# Substitutions in a minibinder against peptidyl-prolyl cis-trans isomerase

The target was a eukaryotic peptidyl-prolyl cis-trans isomerase.

Target sequence: MSASWHTRTPTEGNPIVFFDVSMGGQPLGRVKMELFADVAPRTCENFRQFCTGDHRDRHTKQPIGYKGCSFHRCIKGFMLQGGDFVKGDGTGCVSIYGSSFADETFVGKHTGAGLLSMANSGPNSNGCQFFITCAPCEWLDGKHVVFGRVVGDGMLTVRRMESVPTGAGNRPNASLHITECGEM

Starting binder sequence: EPPIHFNEEELAILKREVAAIHARLARMQAAISPEERVRRSAEFQRAYYRETAEVVLRVKAIARRRQAAE

This is the structural model for those sequences.
């Protein structure tokens, strides 16, 4: 059953989180997302805590997470990648469980646009980085953990983000960043 | 720019090529210590991102040429 994960009927009790996103200082809108905690609870809790700031850095004791973080790699017609609040360039990795954590499940499939999936550098290397799909990405099935999806009007904002001009390494030419985030 | 729809042959290329990248990086990481994996994690991330993006963009170009010929 690889039916439409990207249009899955909302599940009662799953967390709803949001990003408010800007491009070059101009607000683009809100991306509202359901986290599939019924399927991937550990992966969802990691993402949720970085949205809310519930997790505190072990050394500084301050909240760490996605507020102020940028999408550093964007490929039109494929995906938008972000969440590296450690390095800002795709090389950072931290989770609420430590540096990285295991692939929880591959039951979620990259069936369409608007899915949340974990970025990684190989098996069992999940951390803070994630991507939002802009199209079906079946070749990633079994390699990246799908853990949520954009809901409501959030895809309008995602399509605006997707239009950002990019340069070397598919890095946005104008800052594409999360001005506010949290749980709804 | 019109949406790209990959046919079965194009999807097979994507699946095969990305699986090969994933398996190679997994083997490299399995061959080194956990401490070395952490130290080299940026290297592995950059390789995976670059190589998978190149495959996707190459197959996208193939699909665009096919659609233009149809």
């Amino acid at each position: 059953m690889s039916a439409s994960w990207h249009t899955r009927t909302p599940t009662e009790g799953n967390p709803i989180v949001f990003f408010d996103v800007s491009m070059g200082g101009q607000p683009l809108g809100r991306v509202k997302m359901e986290l599939f905690a019924d399927v991937a609870p550990r992966t969802c809790e990691n993402f949720r805590q970085f949205c809310t700031g519930d997790h505190r850095d072990r050394h500084t004791k301050q909240p760490i997470g996605y507020k102020g973080c940028s999408f550093h790699r964007c490929i039109k017609g494929f995906m938008l990648q972000g969440g590296d609040f450690v390095k800002g360039d795709g090389t950072g990795c931290v989770s609420i469980y430590g540096s990285s954590f295991a692939d929880e499940t591959f039951v979620g499939k990259h069936t369409g646009a608007g899915l949340l999936s974990m970025a990684n550098s190989g098996p069992n290397s999940n951390g803070c980085q994630f991507f939002i799909t802009c199209a079906p990405c079946e070749w990633l099935d079994g390699k990246h953990v799908v853990f949520g999806r954009v809901v409501g009007d959030g895809m309008l904002t995602v399509r605006r983000m997707e239009s950002v001009p990019t340069g070397a390494g598919n890095r946005p030419n104008a800052s594409l960043h999360i001005t506010e985030c949290g749980e709804m | 720019e019109p949406p790209i729809h990959f046919n079965e042959e194009e999807l097979a290329i994507l699946k095969r090529e990305v699986a090969a990248i994933h398996a190679r990086l997994a083997r490299m990481q399995a061959a080194i210590s956990p401490e070395e994996r952490v130290r080299r994690s940026a290297e592995f991330q950059r390789a995976y991102y670059r190589e998978t993006a190149e495959v996707v963009l190459r197959v996208k170009a193939i699909a665009r040429r096919r659609q233009a010929a149809e």

Structures and the effects of substitutions alike were inferred from computational predictions rather than measured.

## Helix 1 beside target S121 and W139

Computed for Q29G: weaker binding than the starting design. Binder Q29, on helix 1, had made a hydrogen bond to the backbone of target S121, a loop residue. Glycine has no side chain to reach that loop and also tends to loosen helices, and either effect may have contributed. The candidate could not be placed reliably on the target, and the starting design remained the current lead.

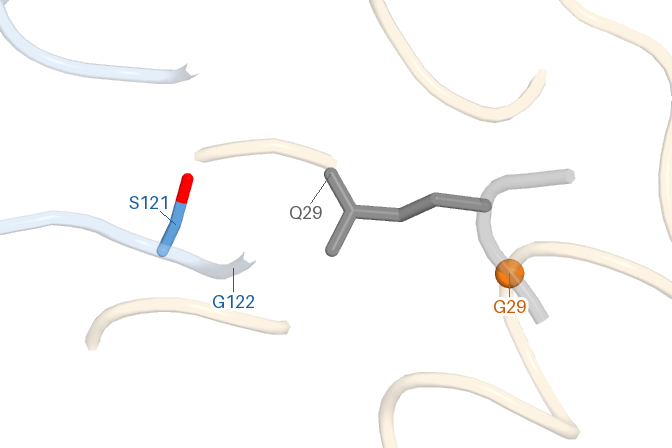
Q29G near target S121 and G122, with the old side chain in gray, the new residue in orange and target residues in blue. These views use one predicted model apiece and draw its polar contacts as dashes; the text goes by what most predictions agree on, which may be fewer bonds.

L11K seemed to hurt predicted binding. Binder L11, also on helix 1, had rested against W139 in a target helix. The lysine candidate had no dependable bound arrangement, so its contacts were unknown. A flexible, charged side chain was plausibly a poorer cover for the tryptophan ring than leucine, and L11 was kept.

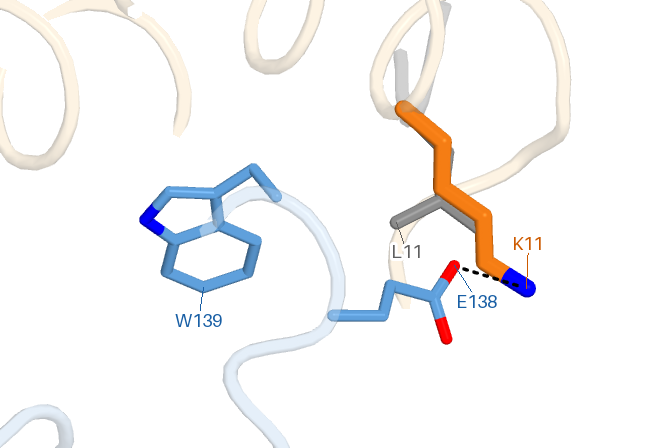
L11K beside target E138 and W139.

Q29K was flagged in the prediction as probably looser than the current lead. Lysine is long and can donate hydrogen bonds, but the candidate's placement was too uncertain to show whether it reached the backbone of target S121 as glutamine had. A neutral amide may have suited this loop better than a charge. The substitution was dropped.

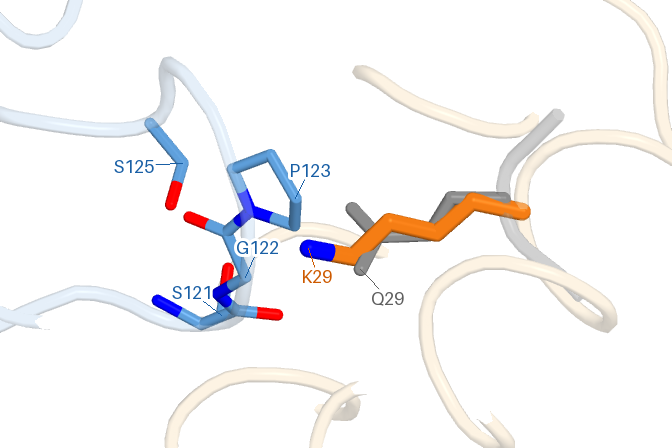
Q29K laid onto the earlier design's pose, with target S121, G122, P123 and S125.

## The middle of helix 2 and the leucines of helix 1

The predicted outcome of Y49F for engagement of the target was an improvement. Binder Y49, on helix 2, had touched target R73, Q81 and G90 and hydrogen-bonded to Q81. Phenylalanine gave up that bond, kept the one from its own backbone to target R73, and settled against target Q81, A119 and N120. Burying a hydroxyl costs its interactions with water, and the tyrosine's bond may not have repaid that cost. This candidate became the current lead.

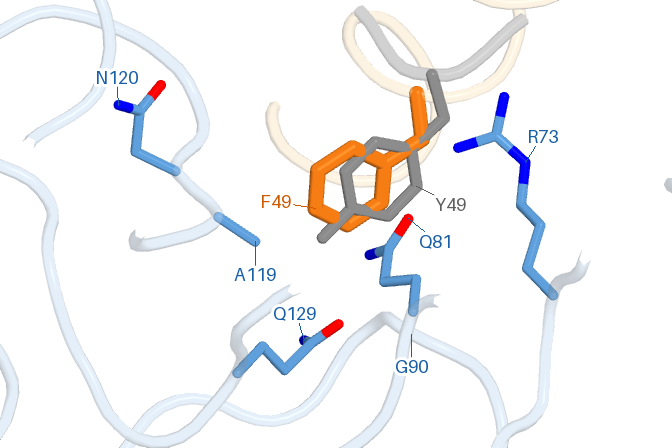
Y49F among target R73, Q81, G90, A119, N120 and Q129.

As far as modelled binding went, L11F was strongly detrimental. The leucine's contact with target W139 gave way to a complex with no trustworthy geometry. Taken with L11K, this suggested that the position needed a particular size and shape as well as a nonpolar surface. The leucine stayed.

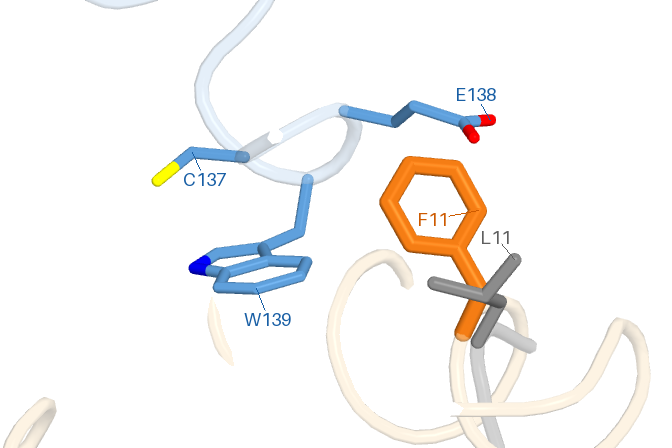
L11F superimposed on the earlier design's pose, with target C137, E138 and W139.

In the L14I variant, predicted recognition of the target was poorer than in the current lead. Binder L14, a helical turn beyond L11, had also leaned on target W139, whereas the isoleucine candidate could not be positioned with confidence. Isoleucine matches leucine in size but branches nearer the backbone, which may have spoiled the fit against the ring. It was not carried forward.

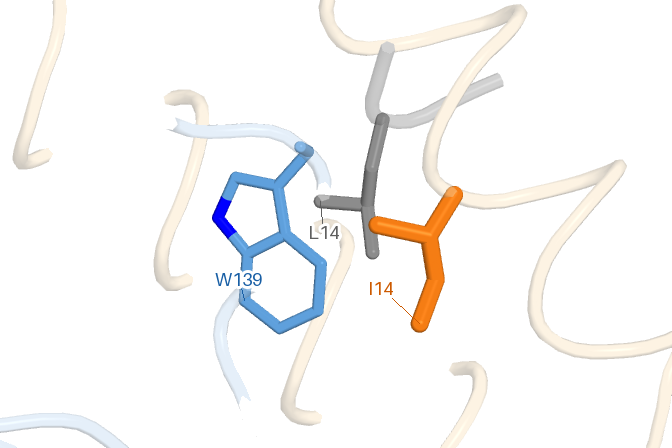
L14I next to target W139.

## Helix 2 along target T91, K76 and R73

Computed for A42G: much tighter binding to the target. Binder A42 had sat against T91 in a target loop, while glycine only grazed it. Elsewhere, binder E1 gained a contact with target K76. Removing the methyl group may have let helix 2 seat more comfortably, although the contacts did not explain so large a gain. The current lead now carried Y49F and A42G.

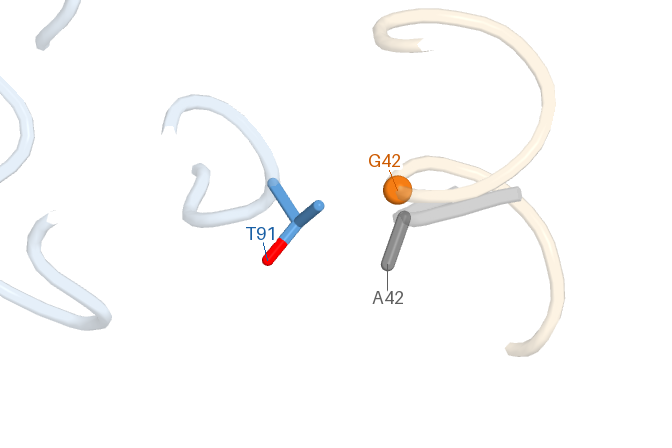
A42G opposite target T91.

V56M with K60D seemed to hurt predicted binding badly. At binder position 56, methionine touched target F78 and W139 just as valine had. Binder K60 had hydrogen-bonded to the backbone of target K76, but aspartate found no lasting partner, and binder E1 also lost touch with that residue. Aspartate is short and its side chain cannot donate a bond to a backbone carbonyl, which offered one explanation. The methionine's share could not be separated, and neither substitution was kept.

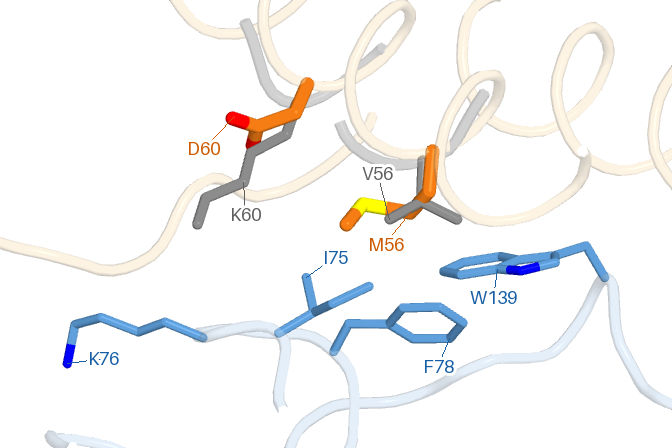
V56M and K60D with target I75, K76, F78 and W139.

F49I was flagged as probably far looser in predicted binding than the current lead. In that design, binder F49 lay against target R73, Q81 and A119, with its backbone bonded to R73. Isoleucine still touched target R73 and Q81 but lost A119 and the hydrogen bond. A short, branched side chain apparently could not fill the space occupied by the flat ring, so F49 was retained.

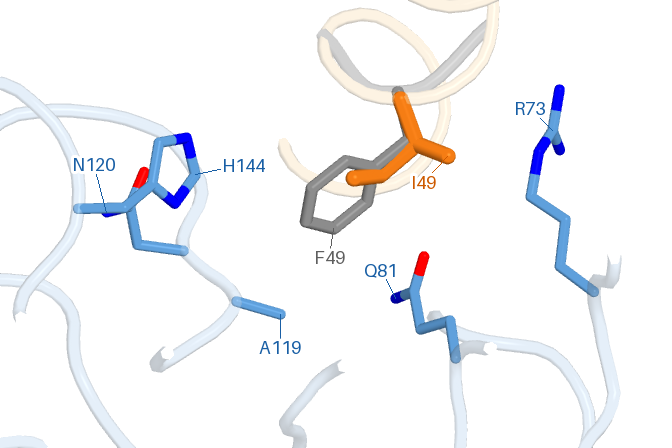
F49I among target R73, Q81, A119, N120 and H144.

## Across both helices

The computed outcome of L14V with R50E for engagement of the target was a large loss. Binder V14 still met target W139, and binder E50 formed a salt bridge with target R73, which R50 had only brushed. Binder F49 and T52 gained contacts with target F131 and F78, respectively. However, the F49 backbone lost its bond to target R73, binder A26 left target P123, and binder E1 left target K76.

The new charge pair may have drawn the binder out of position, or the smaller valine may have covered the tryptophan less well. Either way, a salt bridge did not guarantee a better interface, and the pair was discarded.

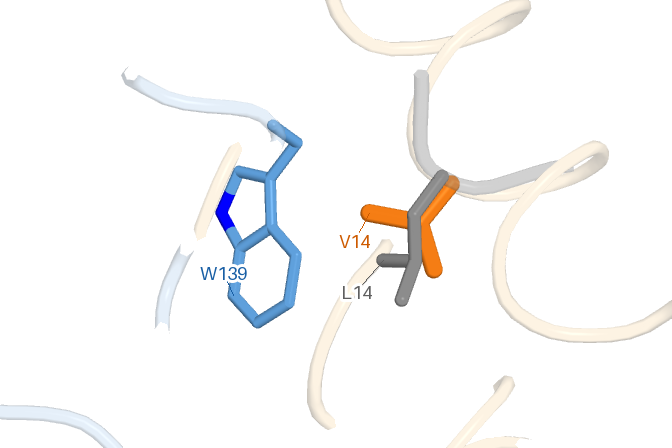
L14V beside target W139.

As far as predicted binding went, A26S with F49Y was strongly detrimental. Binder S26 kept the alanine's contact with target P123. The restored tyrosine touched target Q81 and A119 and bonded to the backbone of target N120, but the contact and backbone bond with target R73 disappeared, as did the contact of binder E1 with target K76. This agreed with the earlier preference for phenylalanine, though serine may have added to the loss. The current lead was unchanged.

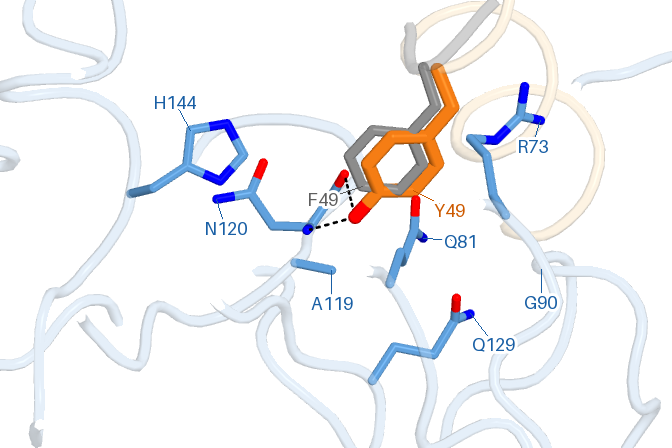
F49Y with target R73, Q81, G90, A119, N120, Q129 and H144.

## The target loops around S121 and H144

In the variant combining V18H and A26G, predicted recognition of the target was improved over the current lead. Binder V18, on helix 1, had touched only target W139. Histidine kept that contact, reached target L140 and K143, and hydrogen-bonded to target H144. Binder G26 only skimmed target P123, where alanine had rested. Binder H22 gained a contact with target G122 and binder Q29 a further bond to target S121, while binder Q45 traded target N120 for T91 and binder E1 lost target K76.

A ring with polar nitrogens plausibly suited this boundary between a nonpolar patch and a polar loop, but neither substitution was tested alone. Both were carried into the current lead.

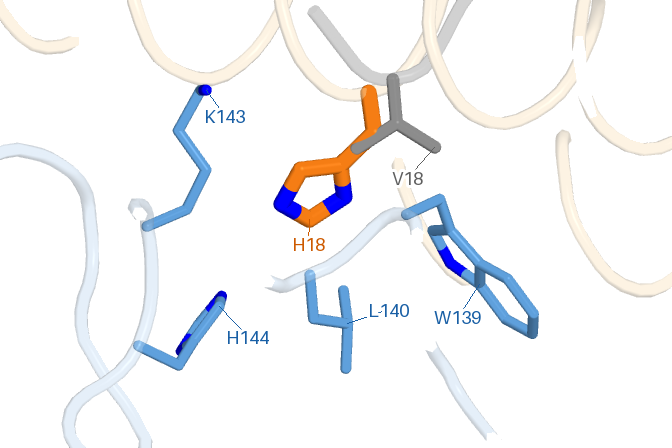
V18H among target W139, L140, K143 and H144.

Computed for Q29V: weaker binding to the target. Binder Q29 had been bonded to the backbone and the side chain of target S121, whereas valine, short and nonpolar, made no consistent contact. With glycine and lysine also disfavored, the position appeared to need glutamine's combination of reach and neutral hydrogen bonding. Q29 stayed.

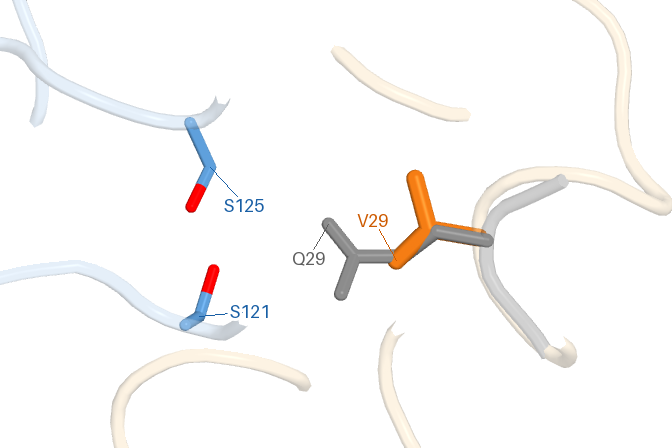
Q29V near target S121 and S125.

Y48R seemed to hurt modelled binding severely. Binder Y48, on helix 2, had lain across target N120, S121, G122 and H144 and hydrogen-bonded to H144. Arginine kept only target S121 and G122, bonding to the S121 backbone. The effects spread to helix 1: binder H18 lost its bond to target H144, binder H22 its contact with target G122, and binder Q29 its bond to the side chain of target S121.

New contacts from binder Q45 to target N120, and from binder F49 to target F131 and H144, did not compensate. The tyrosine probably braced the binder against both loops, and it was retained.

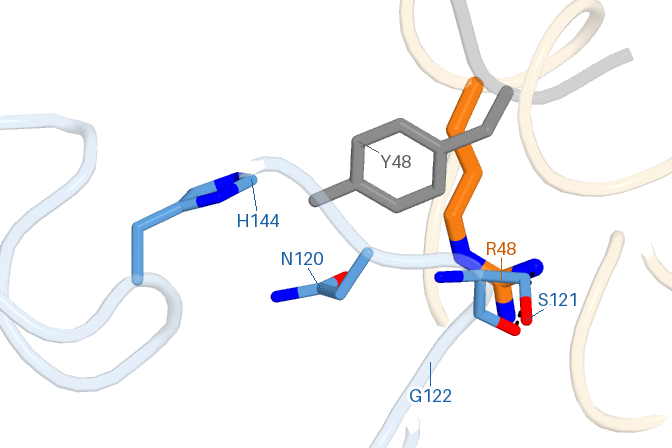
Y48R with target N120, S121, G122 and H144.

## Positions facing target W139 and S99

L14F was flagged in the prediction as probably much looser than the current lead. Phenylalanine touched target W139 as leucine had, so the contacts did not explain the loss. Alongside the isoleucine candidate and the valine-containing pair, it suggested that binder position 14 was sensitive to shape even among nonpolar residues. L14 was kept.

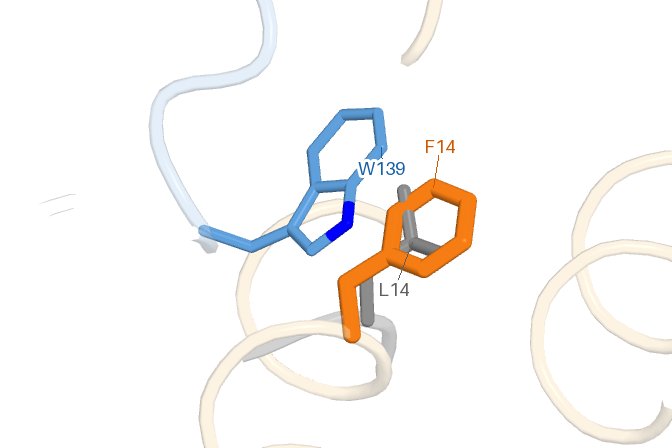
L14F against target W139.

The predicted outcome of V38N for engagement of the target was essentially no change. Binder V38, on helix 2, had scarcely reached S99 in a target loop, and asparagine formed a hydrogen bond to it. Such a bond may simply have replaced one with water, bringing little net benefit. The current lead stood.

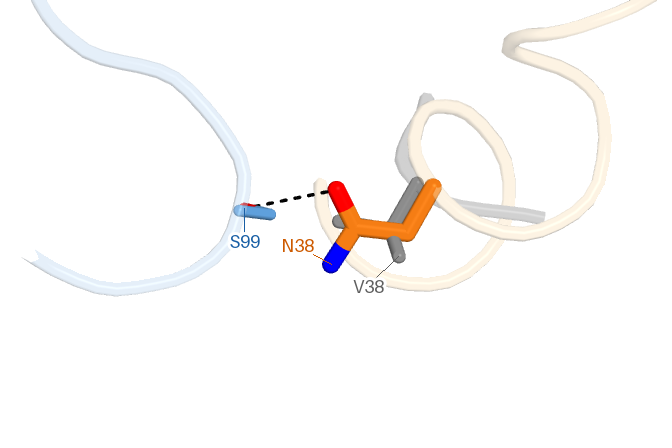
V38N beside target S99.

As far as computed binding went, V38K was roughly neutral. Lysine lay against target S99 more fully than valine had, without an evident advantage. Nonpolar, polar and charged residues thus fared alike, suggesting that binder position 38 contributed little to the interface. The valine was left in place.

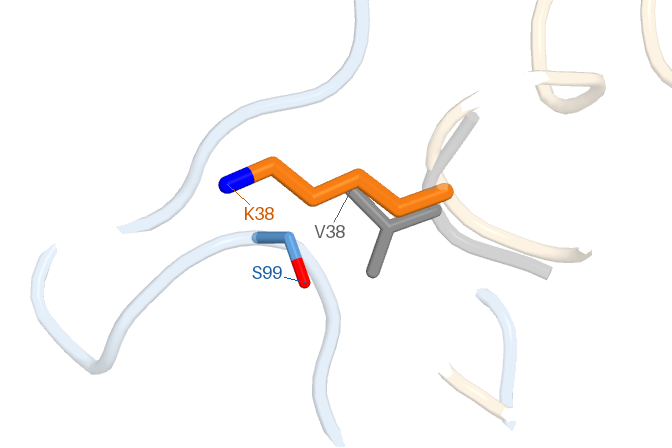
V38K beside target S99.

## The whole interface

The best design overall was the candidate that added V18H and A26G to Y49F and A42G. It ranked far above the starting design in predicted binding, and its interface was modelled with confidence.

Final binder sequence: EPPIHFNEEELAILKREHAAIHARLGRMQAAISPEERVRRSGEFQRAYFRETAEVVLRVKAIARRRQAAE

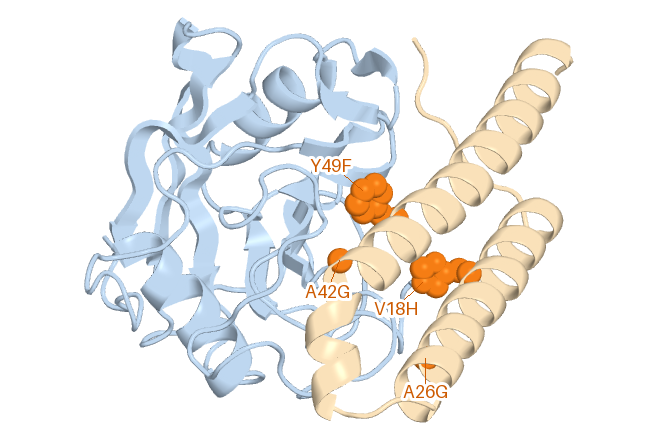
The final complex, with the target in pale blue, the binder in pale orange and the side chains that differ from the start as orange spheres.

The predictions favored a closely fitted, largely nonpolar cover for target W139, supplied by binder F6, L11, L14, K15, H18 and V56, with V56 also meeting target F78. Leucine was preferred at binder positions 11 and 14, where phenylalanine was especially costly.

Along the target loops bearing S121 and H144, they favored well-placed hydrogen bonds: glutamine at binder position 29, tyrosine at 48, and histidine at 18 in company with glycine at 26. Near target R73 they favored phenylalanine at binder position 49, an aromatic ring without a hydroxyl, and opposite target T91 they favored glycine over alanine at 42. Binder Q45, T52 and K60 bonded to target Q129, R73 and the K76 backbone, respectively, although none was varied alone. Binder position 38 tolerated both alternatives tried.

The predictions argued against reshaping the leucines, replacing binder Q29 or Y48, or giving up the ring at 49. Acidic residues at binder positions 50 and 60 appeared only in pairs that fared poorly, so they remained suspect. Overall, the favored side chains were those that seemed to fit while preserving their neighbors' interactions, and an added hydrogen bond or salt bridge was not enough in itself.